The binder covers a patch of a regulatory protein made of several β-strands and the loops beside them. The patch offers hydrophobic side chains, a few polar ones, and glycines that leave the backbone exposed. The binder, a minibinder of 85 residues, faces it with its third and fourth helices.

Target sequence: MPSFKIDLSTAVVFVATAPEPKMVNKKTGERAVDRETNASLSTVGLLVSDEGEGNLYQVTVPETGLPEGLTPGMPVRVVGLKARDWENEFNGQKRHGISFRAVALTAGA

Starting binder sequence: SEEEEDAGLSPRRRRFLRKLRRAAKLYKPNLRRRLKAEGFSAAARARGARLVSRFVYFYGRNGDPDVDIEALLERFNRSIVAALQ

Predicted structure:
Amino acid sequence: MPSFKIDLSTAVVFVATAPEPKMVNKKTGERAVDRETNASLSTVGLLVSDEGEGNLYQVTVPETGLPEGLTPGMPVRVVGLKARDWENEFNGQKRHGISFRAVALTAGA
Amino acid sequence: SEEEEDAGLSPRRRRFLRKLRRAAKLYKPNLRRRLKAEGFSAAARARGARLVSRFVYFYGRNGDPDVDIEALLERFNRSIVAALQ
Repeated sequence: MPSFKIDLSTAVVFVATAPEPKMVNKKTGERAVDRETNASLSTVGLLVSDEGEGNLYQVTVPETGLPEGLTPGMPVRVVGLKARDWENEFNGQKRHGISFRAVALTAGA
Repeated sequence: SEEEEDAGLSPRRRRFLRKLRRAAKLYKPNLRRRLKAEGFSAAARARGARLVSRFVYFYGRNGDPDVDIEALLERFNRSIVAALQ
């Protein structure tokens, strides 16, 4: 599935929730890693303000791209944000969604 | 409703959410006053207050319940003011 670059040039972004390890399977405890670098992946809640609207996204970021000291309410810049459609099948039912991934976050002061 | 959304949360999480919502009742008008002082329209000020509400909803359910709530909301208010300029 292709990924699409997301333009944030007119947006302001805030940390909504601090980064947490991304799990492949919560039941097994298996953690997600970047397949190319083997870096551990985390998810971070971001509040994106653009065009008068505020939207919440869970964004996957490799731990190598997460600065220390990210605190909720901080402004951040998002590097290389991409979205990818996904689809799978569970119990004969097709499910679909959009996943978000960024290369890095930088403190936006 | 807030009670329906709070179902299934631990007592500690519910107490935190109540405190955070109570504080937001003070920090949202504070934000509106700051934005008015900066010349923002009524619509822009309302959008800012909604950002506080959305942040509170998300953080209250997923954030650190031991956070200094006043520091958190003051920081977020300042971030909103800076971002909308």

All structures and binding effects described here are computed, not measured. Each design makes one replacement in the binder and is compared with the running best, which is initially the starting sequence.

Is F58R expected to increase the binder's affinity for the target?

Prediction: No, a decrease is expected. Binder F58, in helix 3, rests against target A16, T17, G45 and L56. With arginine, the complex cannot be modelled reliably. A flexible, charged side chain probably makes a poor substitute for a flat ring on this largely nonpolar surface.

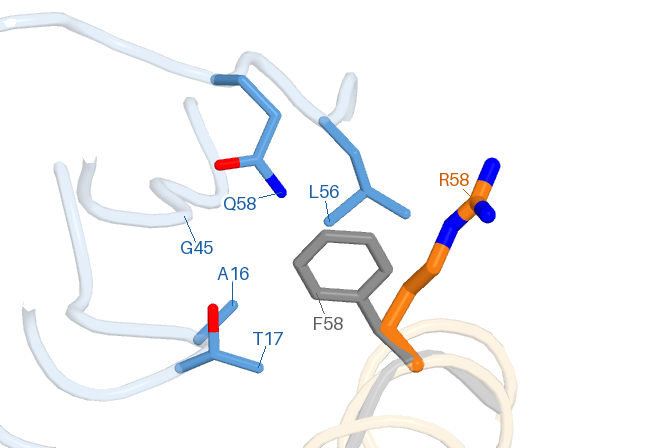
F58R laid onto the earlier design's pose near target A16, T17, G45, L56 and Q58, with the old side chain gray, the new one orange and target residues blue. Only one of the repeated predictions is pictured each time, with dashes for its possible hydrogen bonds; the text counts only contacts that most of the models share.

Will the target be bound less tightly after R47N?

Prediction: No, much more tightly. Arginine and asparagine at this helix 3 position both lie against target G52, so the contacts do not explain the gain. A short, neutral side chain may fit more easily beside the glycine loop. R47N is carried forward.

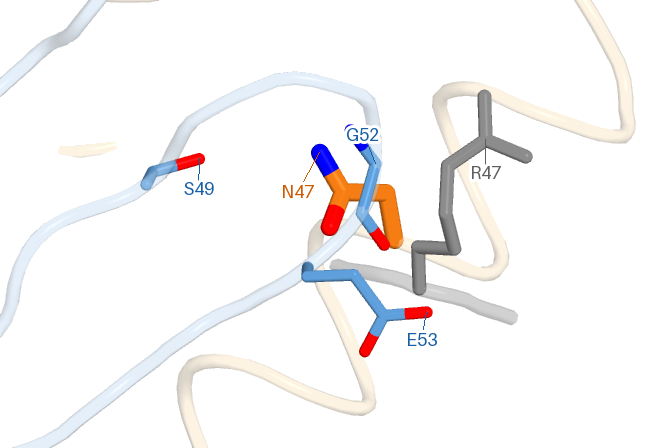
R47N beside target S49, G52 and E53.

What does R75K do to the binder's recognition of the target?

Prediction: Recognition suffers. Binder R75, in helix 4, donates a hydrogen bond to the backbone of target P72. Lysine keeps that bond and adds one to target T71, but binder L72 loses its contact with target P72. The lost packing may outweigh the extra bond.

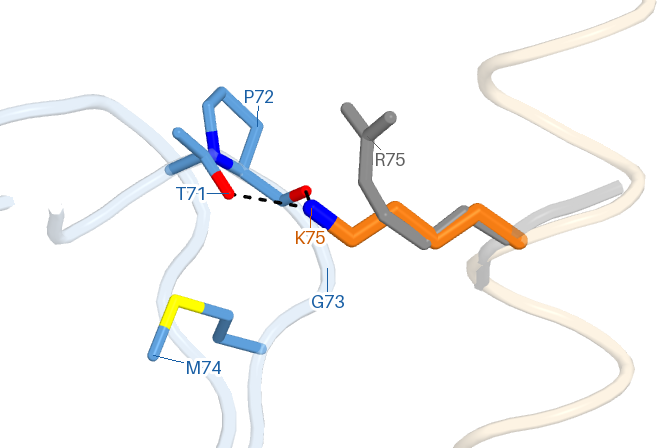
R75K near target T71, P72, G73 and M74.

Would one anticipate the S79T variant to bind less well than the running best?

Prediction: Yes, much weaker binding is anticipated. Binder S79, in helix 4, touches target F14 and hydrogen-bonds to the backbone of target G73. Threonine touches both without that bond, and the binder shifts. Binder N47 and R50 let go of target G52, binder L51 trades target S49 for G54 and N55, and the backbone of binder A83 gains a hydrogen bond to target S49. Threonine's branched shape may be awkward here.

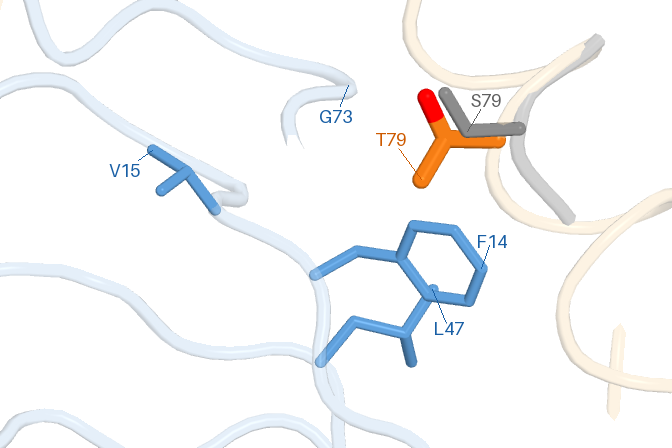
S79T near target F14, V15, L47 and G73, with the old binder laid onto the new pose.

Does N62Q hurt or help binding?

Prediction: Neither. Binder N62, in helix 3, only grazes target T17 and E20. The longer glutamine reaches target Q58 and forms a hydrogen bond, which may do little more than replace bonds to water. Asparagine stays.

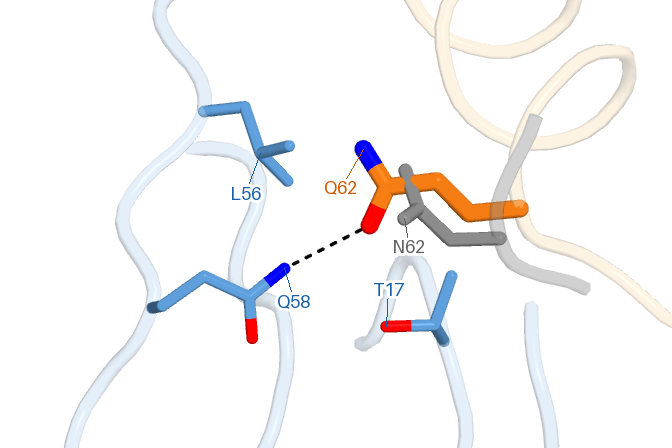
N62Q near target T17, L56 and Q58.

Does F76H affect how the binder binds the target?

Prediction: It seems to: binding weakens greatly. Binder F76, in helix 4, sits against target F14, L47 and G73, and with histidine no dependable arrangement of the complex emerges. Histidine is aromatic too, but smaller and polar, and these neighbours probably offer its nitrogens too little to make up for leaving water.

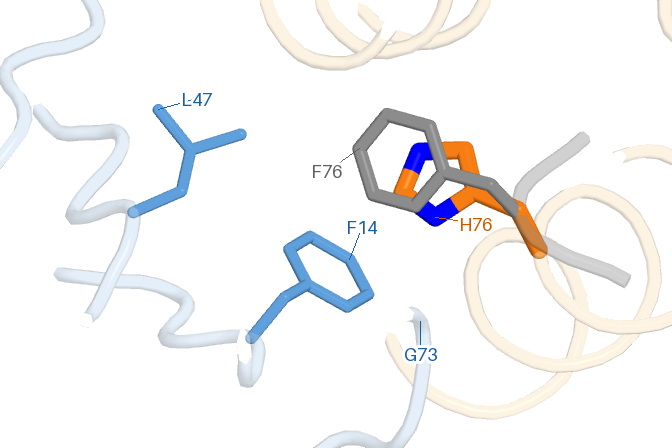
F76H among target F14, L47 and G73.

Is I80N expected to raise affinity for the target?

Prediction: No, a large decrease is expected. Binder I80, in helix 4, makes a hydrophobic contact with target F14. With asparagine, the binder's placement becomes uncertain. A polar amide is likely a poor partner for that ring, and it may also destabilise the binder's helix.

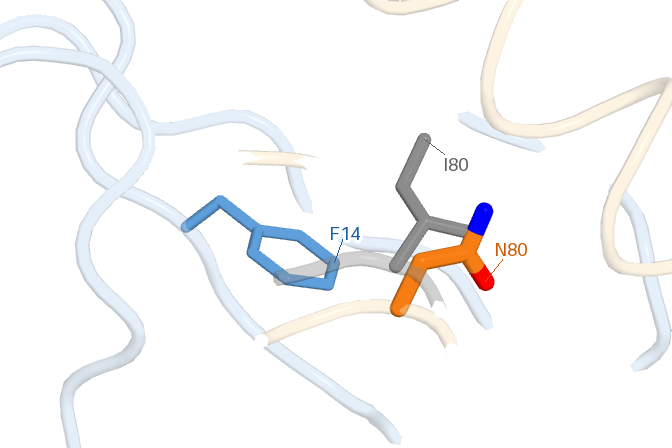
I80N next to target F14.

Will the binder hold the target less tightly after S79P?

Prediction: No, more tightly. Proline gives up serine's hydrogen bond to target G73 and nestles against target F14 and G73. The binder shifts, losing the contacts of its N47 and R50 with target G52, while its L51 moves from target S49 to G54. Binder R54 gains a salt bridge with target E53 and a hydrogen bond to target N55.

Threonine loses the same contacts with the opposite result, so those losses alone cannot decide the outcome. Proline usually strains a helix, but here its rigid ring may set a better fit and allow the new polar contacts. S79P joins R47N in the running best.

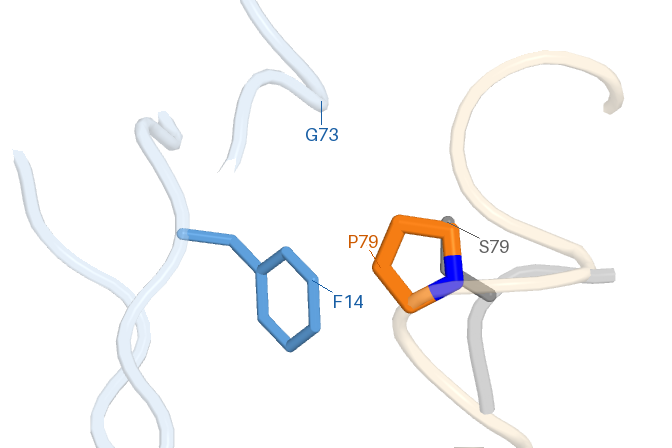
S79P near target F14 and G73, with the old binder laid onto the new pose.

How does A83M change recognition of the target?

Prediction: Recognition looks essentially the same. Binder A83, in helix 4, hydrogen-bonds through its backbone to target S49. Methionine keeps this bond and adds packing against target F14, L47 and S49. Elsewhere, binder F55 gains contact with target A16 as binder F76 loses it, and binder A82 leaves target F14. These changes may cancel, and alanine stays.

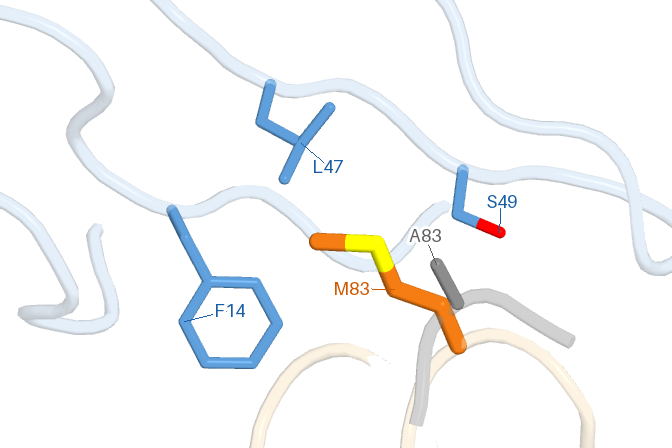
A83M near target F14, L47 and S49.

Would one anticipate weaker binding from F55Y than from the running best?

Prediction: No, comparable binding is anticipated. Binder F55, in helix 3, leans on target L56. Tyrosine does too, while also touching target A16 and hydrogen-bonding to its backbone, and the backbone of binder A82 gains a bond to target S49. However, binder R54 loses its links to target E53 and N55, and binder Y59 parts from target A16. The trade appears even, and phenylalanine stays.

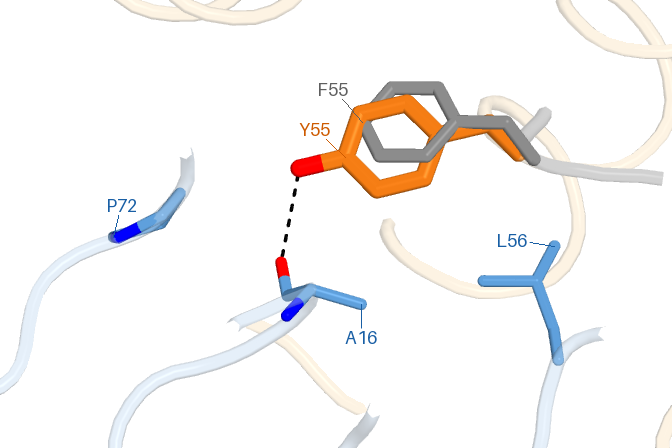
F55Y near target A16, L56 and P72.

Does Y59Q hurt or help the binder's hold on the target?

Prediction: It helps. Binder Y59, in helix 3, lies against target A16 and T17. Glutamine exchanges that packing for a hydrogen bond to the backbone of target A16. An exposed strand backbone can make a good partner for a slender amide, which may explain the gain. The running best becomes R47N+S79P+Y59Q.

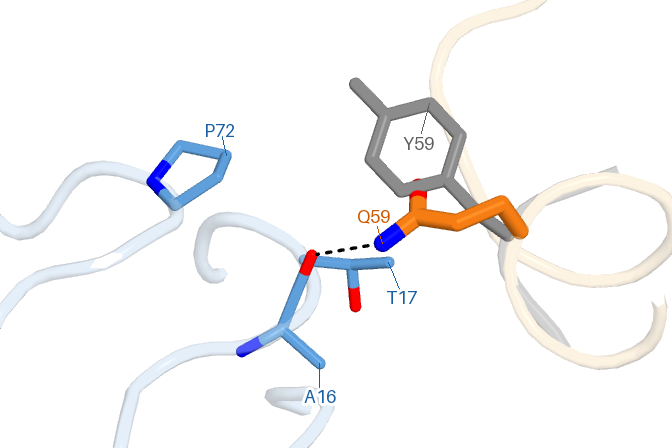
Y59Q near target A16, T17 and P72.

Does R75N have any effect on binding?

Prediction: It seems to: binding weakens. In the running best, binder R75 only brushes target P72 and G73, as does asparagine. The backbones of binder A82 and A83 even gain hydrogen bonds, to target S49 and E53 respectively, so the contacts do not account for the loss. Arginine may support helix 4 better than either lysine or asparagine does.

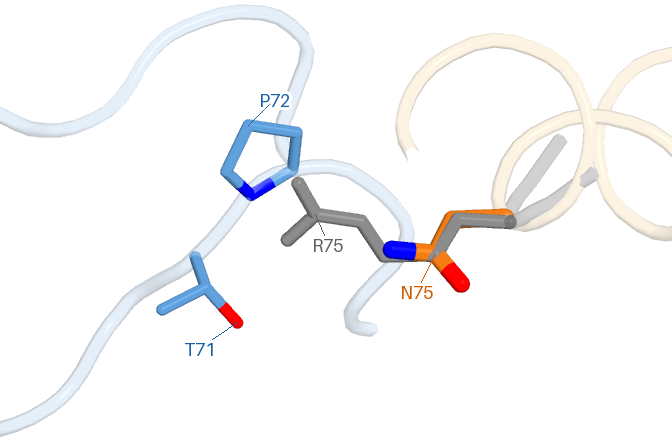
R75N near target T71 and P72.

Is F76W expected to increase affinity?

Prediction: No, a decrease is expected. Binder F76 now fits among target A16, L47, P72 and G73. Tryptophan keeps target A16 and L47 and adds V15, but loses P72 and G73. Binder R75 and P79 pick up contacts with those two loop residues, apparently without compensating. Taken with the histidine result, this suggests a site that suits both the size and the nonpolar character of phenylalanine.

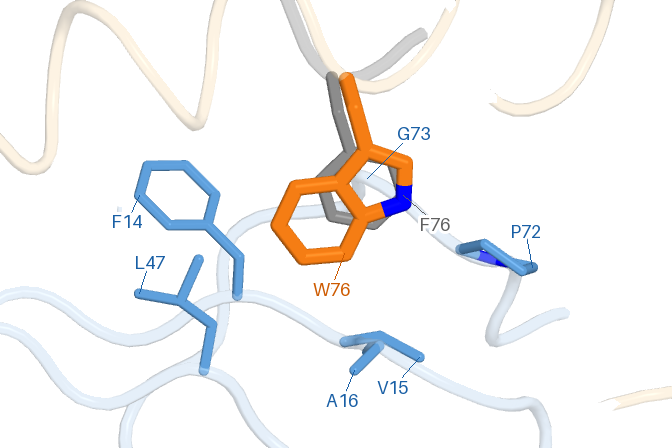
F76W among target F14, V15, A16, L47, P72 and G73.

Will the target be held less tightly after N47Y?

Prediction: Yes, far less tightly. Binder N47 now hydrogen-bonds to the backbone of target G52. Tyrosine bonds to the backbone of target G54 instead, and binder F55 gains contact with target A16. Since both tyrosine and arginine fare much worse than asparagine, this loop probably favors a compact partner.

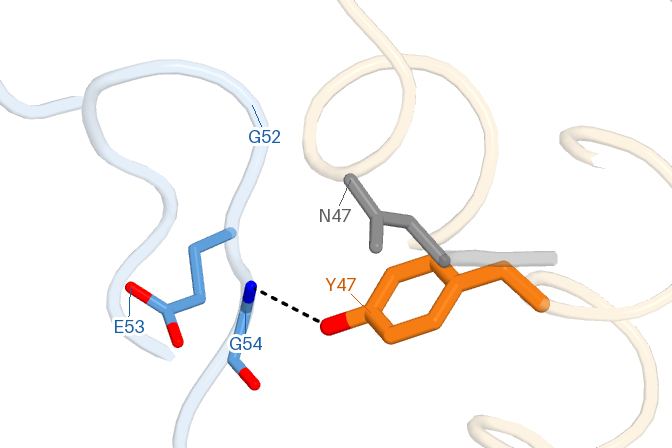
N47Y beside target G52, E53 and G54.

What is the effect of L84H on recognition of the target?

Prediction: Recognition suffers badly. Binder L84, near the end of helix 4, makes only glancing contact with target G52, yet histidine leaves the complex without a credible pose. So slight a contact does not explain the loss. Leucine may help hold the binder's own helices in place.

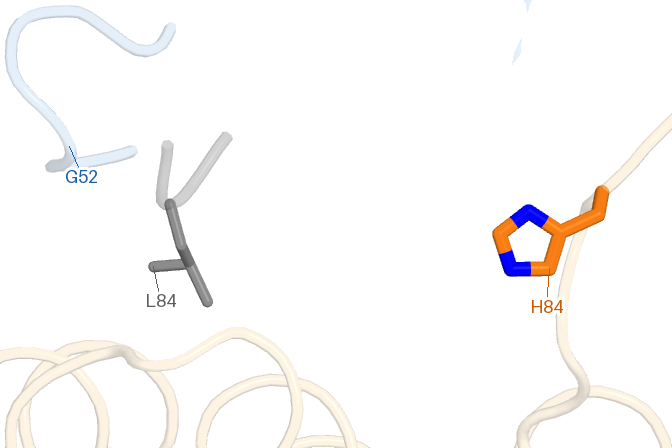
L84H laid onto the earlier design's pose near target G52.

Would one anticipate the L72W variant to bind less well than the running best?

Prediction: Yes, far weaker binding is anticipated. Binder L72, in helix 4, rests on the ring of target P72. With tryptophan, the model cannot place the binder with confidence. Both side chains are hydrophobic, so the likelier problem is that the broad indole ring has too little room.

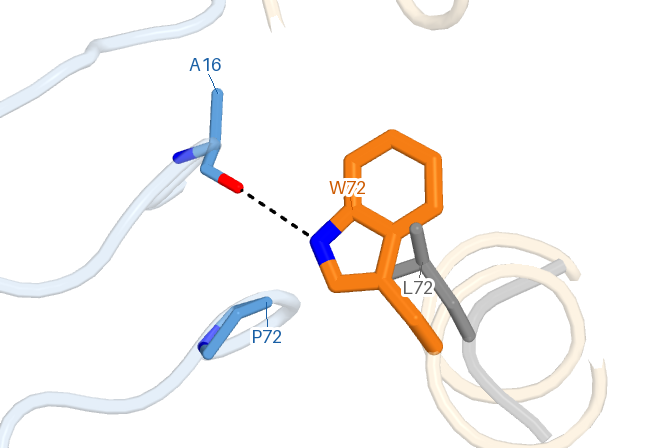
L72W near target A16 and P72.

Does K28S hurt or help binding to the target?

Prediction: It hurts. Position 28 is in the binder's helix 2, where neither lysine nor serine keeps steady contact with the target. Any effect is presumably indirect, perhaps through the binder's fold or overall charge.

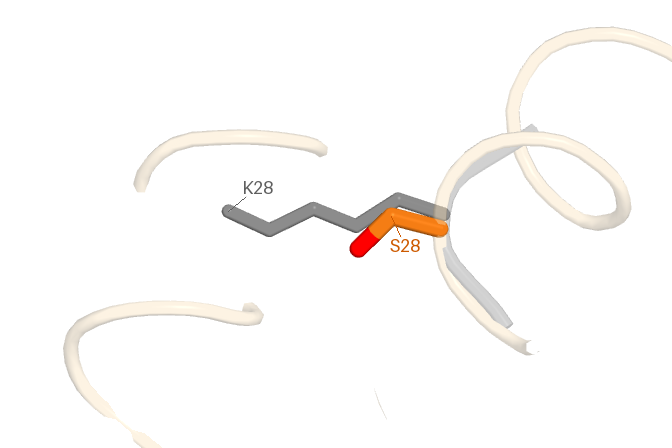
K28S, with no target residue close enough to be drawn.

The best design overall is R47N+S79P+Y59Q. It is predicted to bind far better than the starting binder, and its interface is modelled with confidence.

Final binder sequence: SEEEEDAGLSPRRRRFLRKLRRAAKLYKPNLRRRLKAEGFSAAARANGARLVSRFVYFQGRNGDPDVDIEALLERFNRPIVAALQ

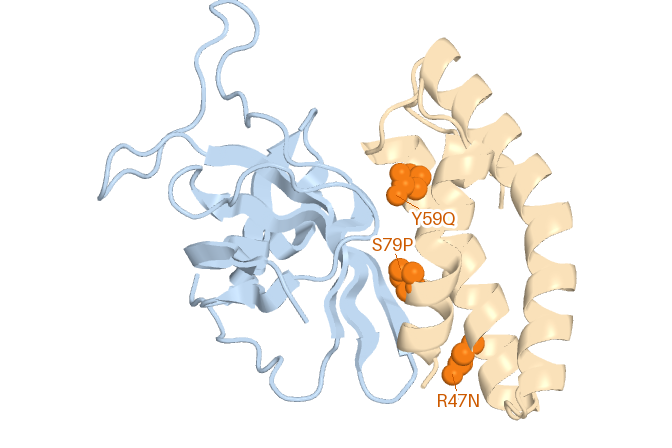
The whole final complex, with the target pale blue, the binder pale orange and the side chains that differ from the start as orange spheres.

For this target, the predictions favor a closely fitted hydrophobic centre. Binder F58 covers target A16, T17, G45 and L56 to Q58, while binder F76 fits among target A16, L47, P72 and G73. Around them, binder L51 meets target L47, binder F55 meets target L56, and binder L72 meets target P72. Target F14 is covered by binder A82 and P79, with proline preferred over serine and threonine at position 79.

Around this centre, the predictions favor polar side chains that reach exposed target backbone: a short asparagine at binder position 47 for target G52, and glutamine at 59 for target A16. Binder R54 also bonds to the backbone of target G54 and to target N55. Extra contacts alone bring no predicted gain at binder positions 55, 62 or 83.

The predictions argue against the polar or charged replacements tried at binder positions 58, 76, 80 and 84, and against added bulk at 47, 72 and 76. They also favor keeping binder K28, R75 and L84, even though these make little or no contact with the target.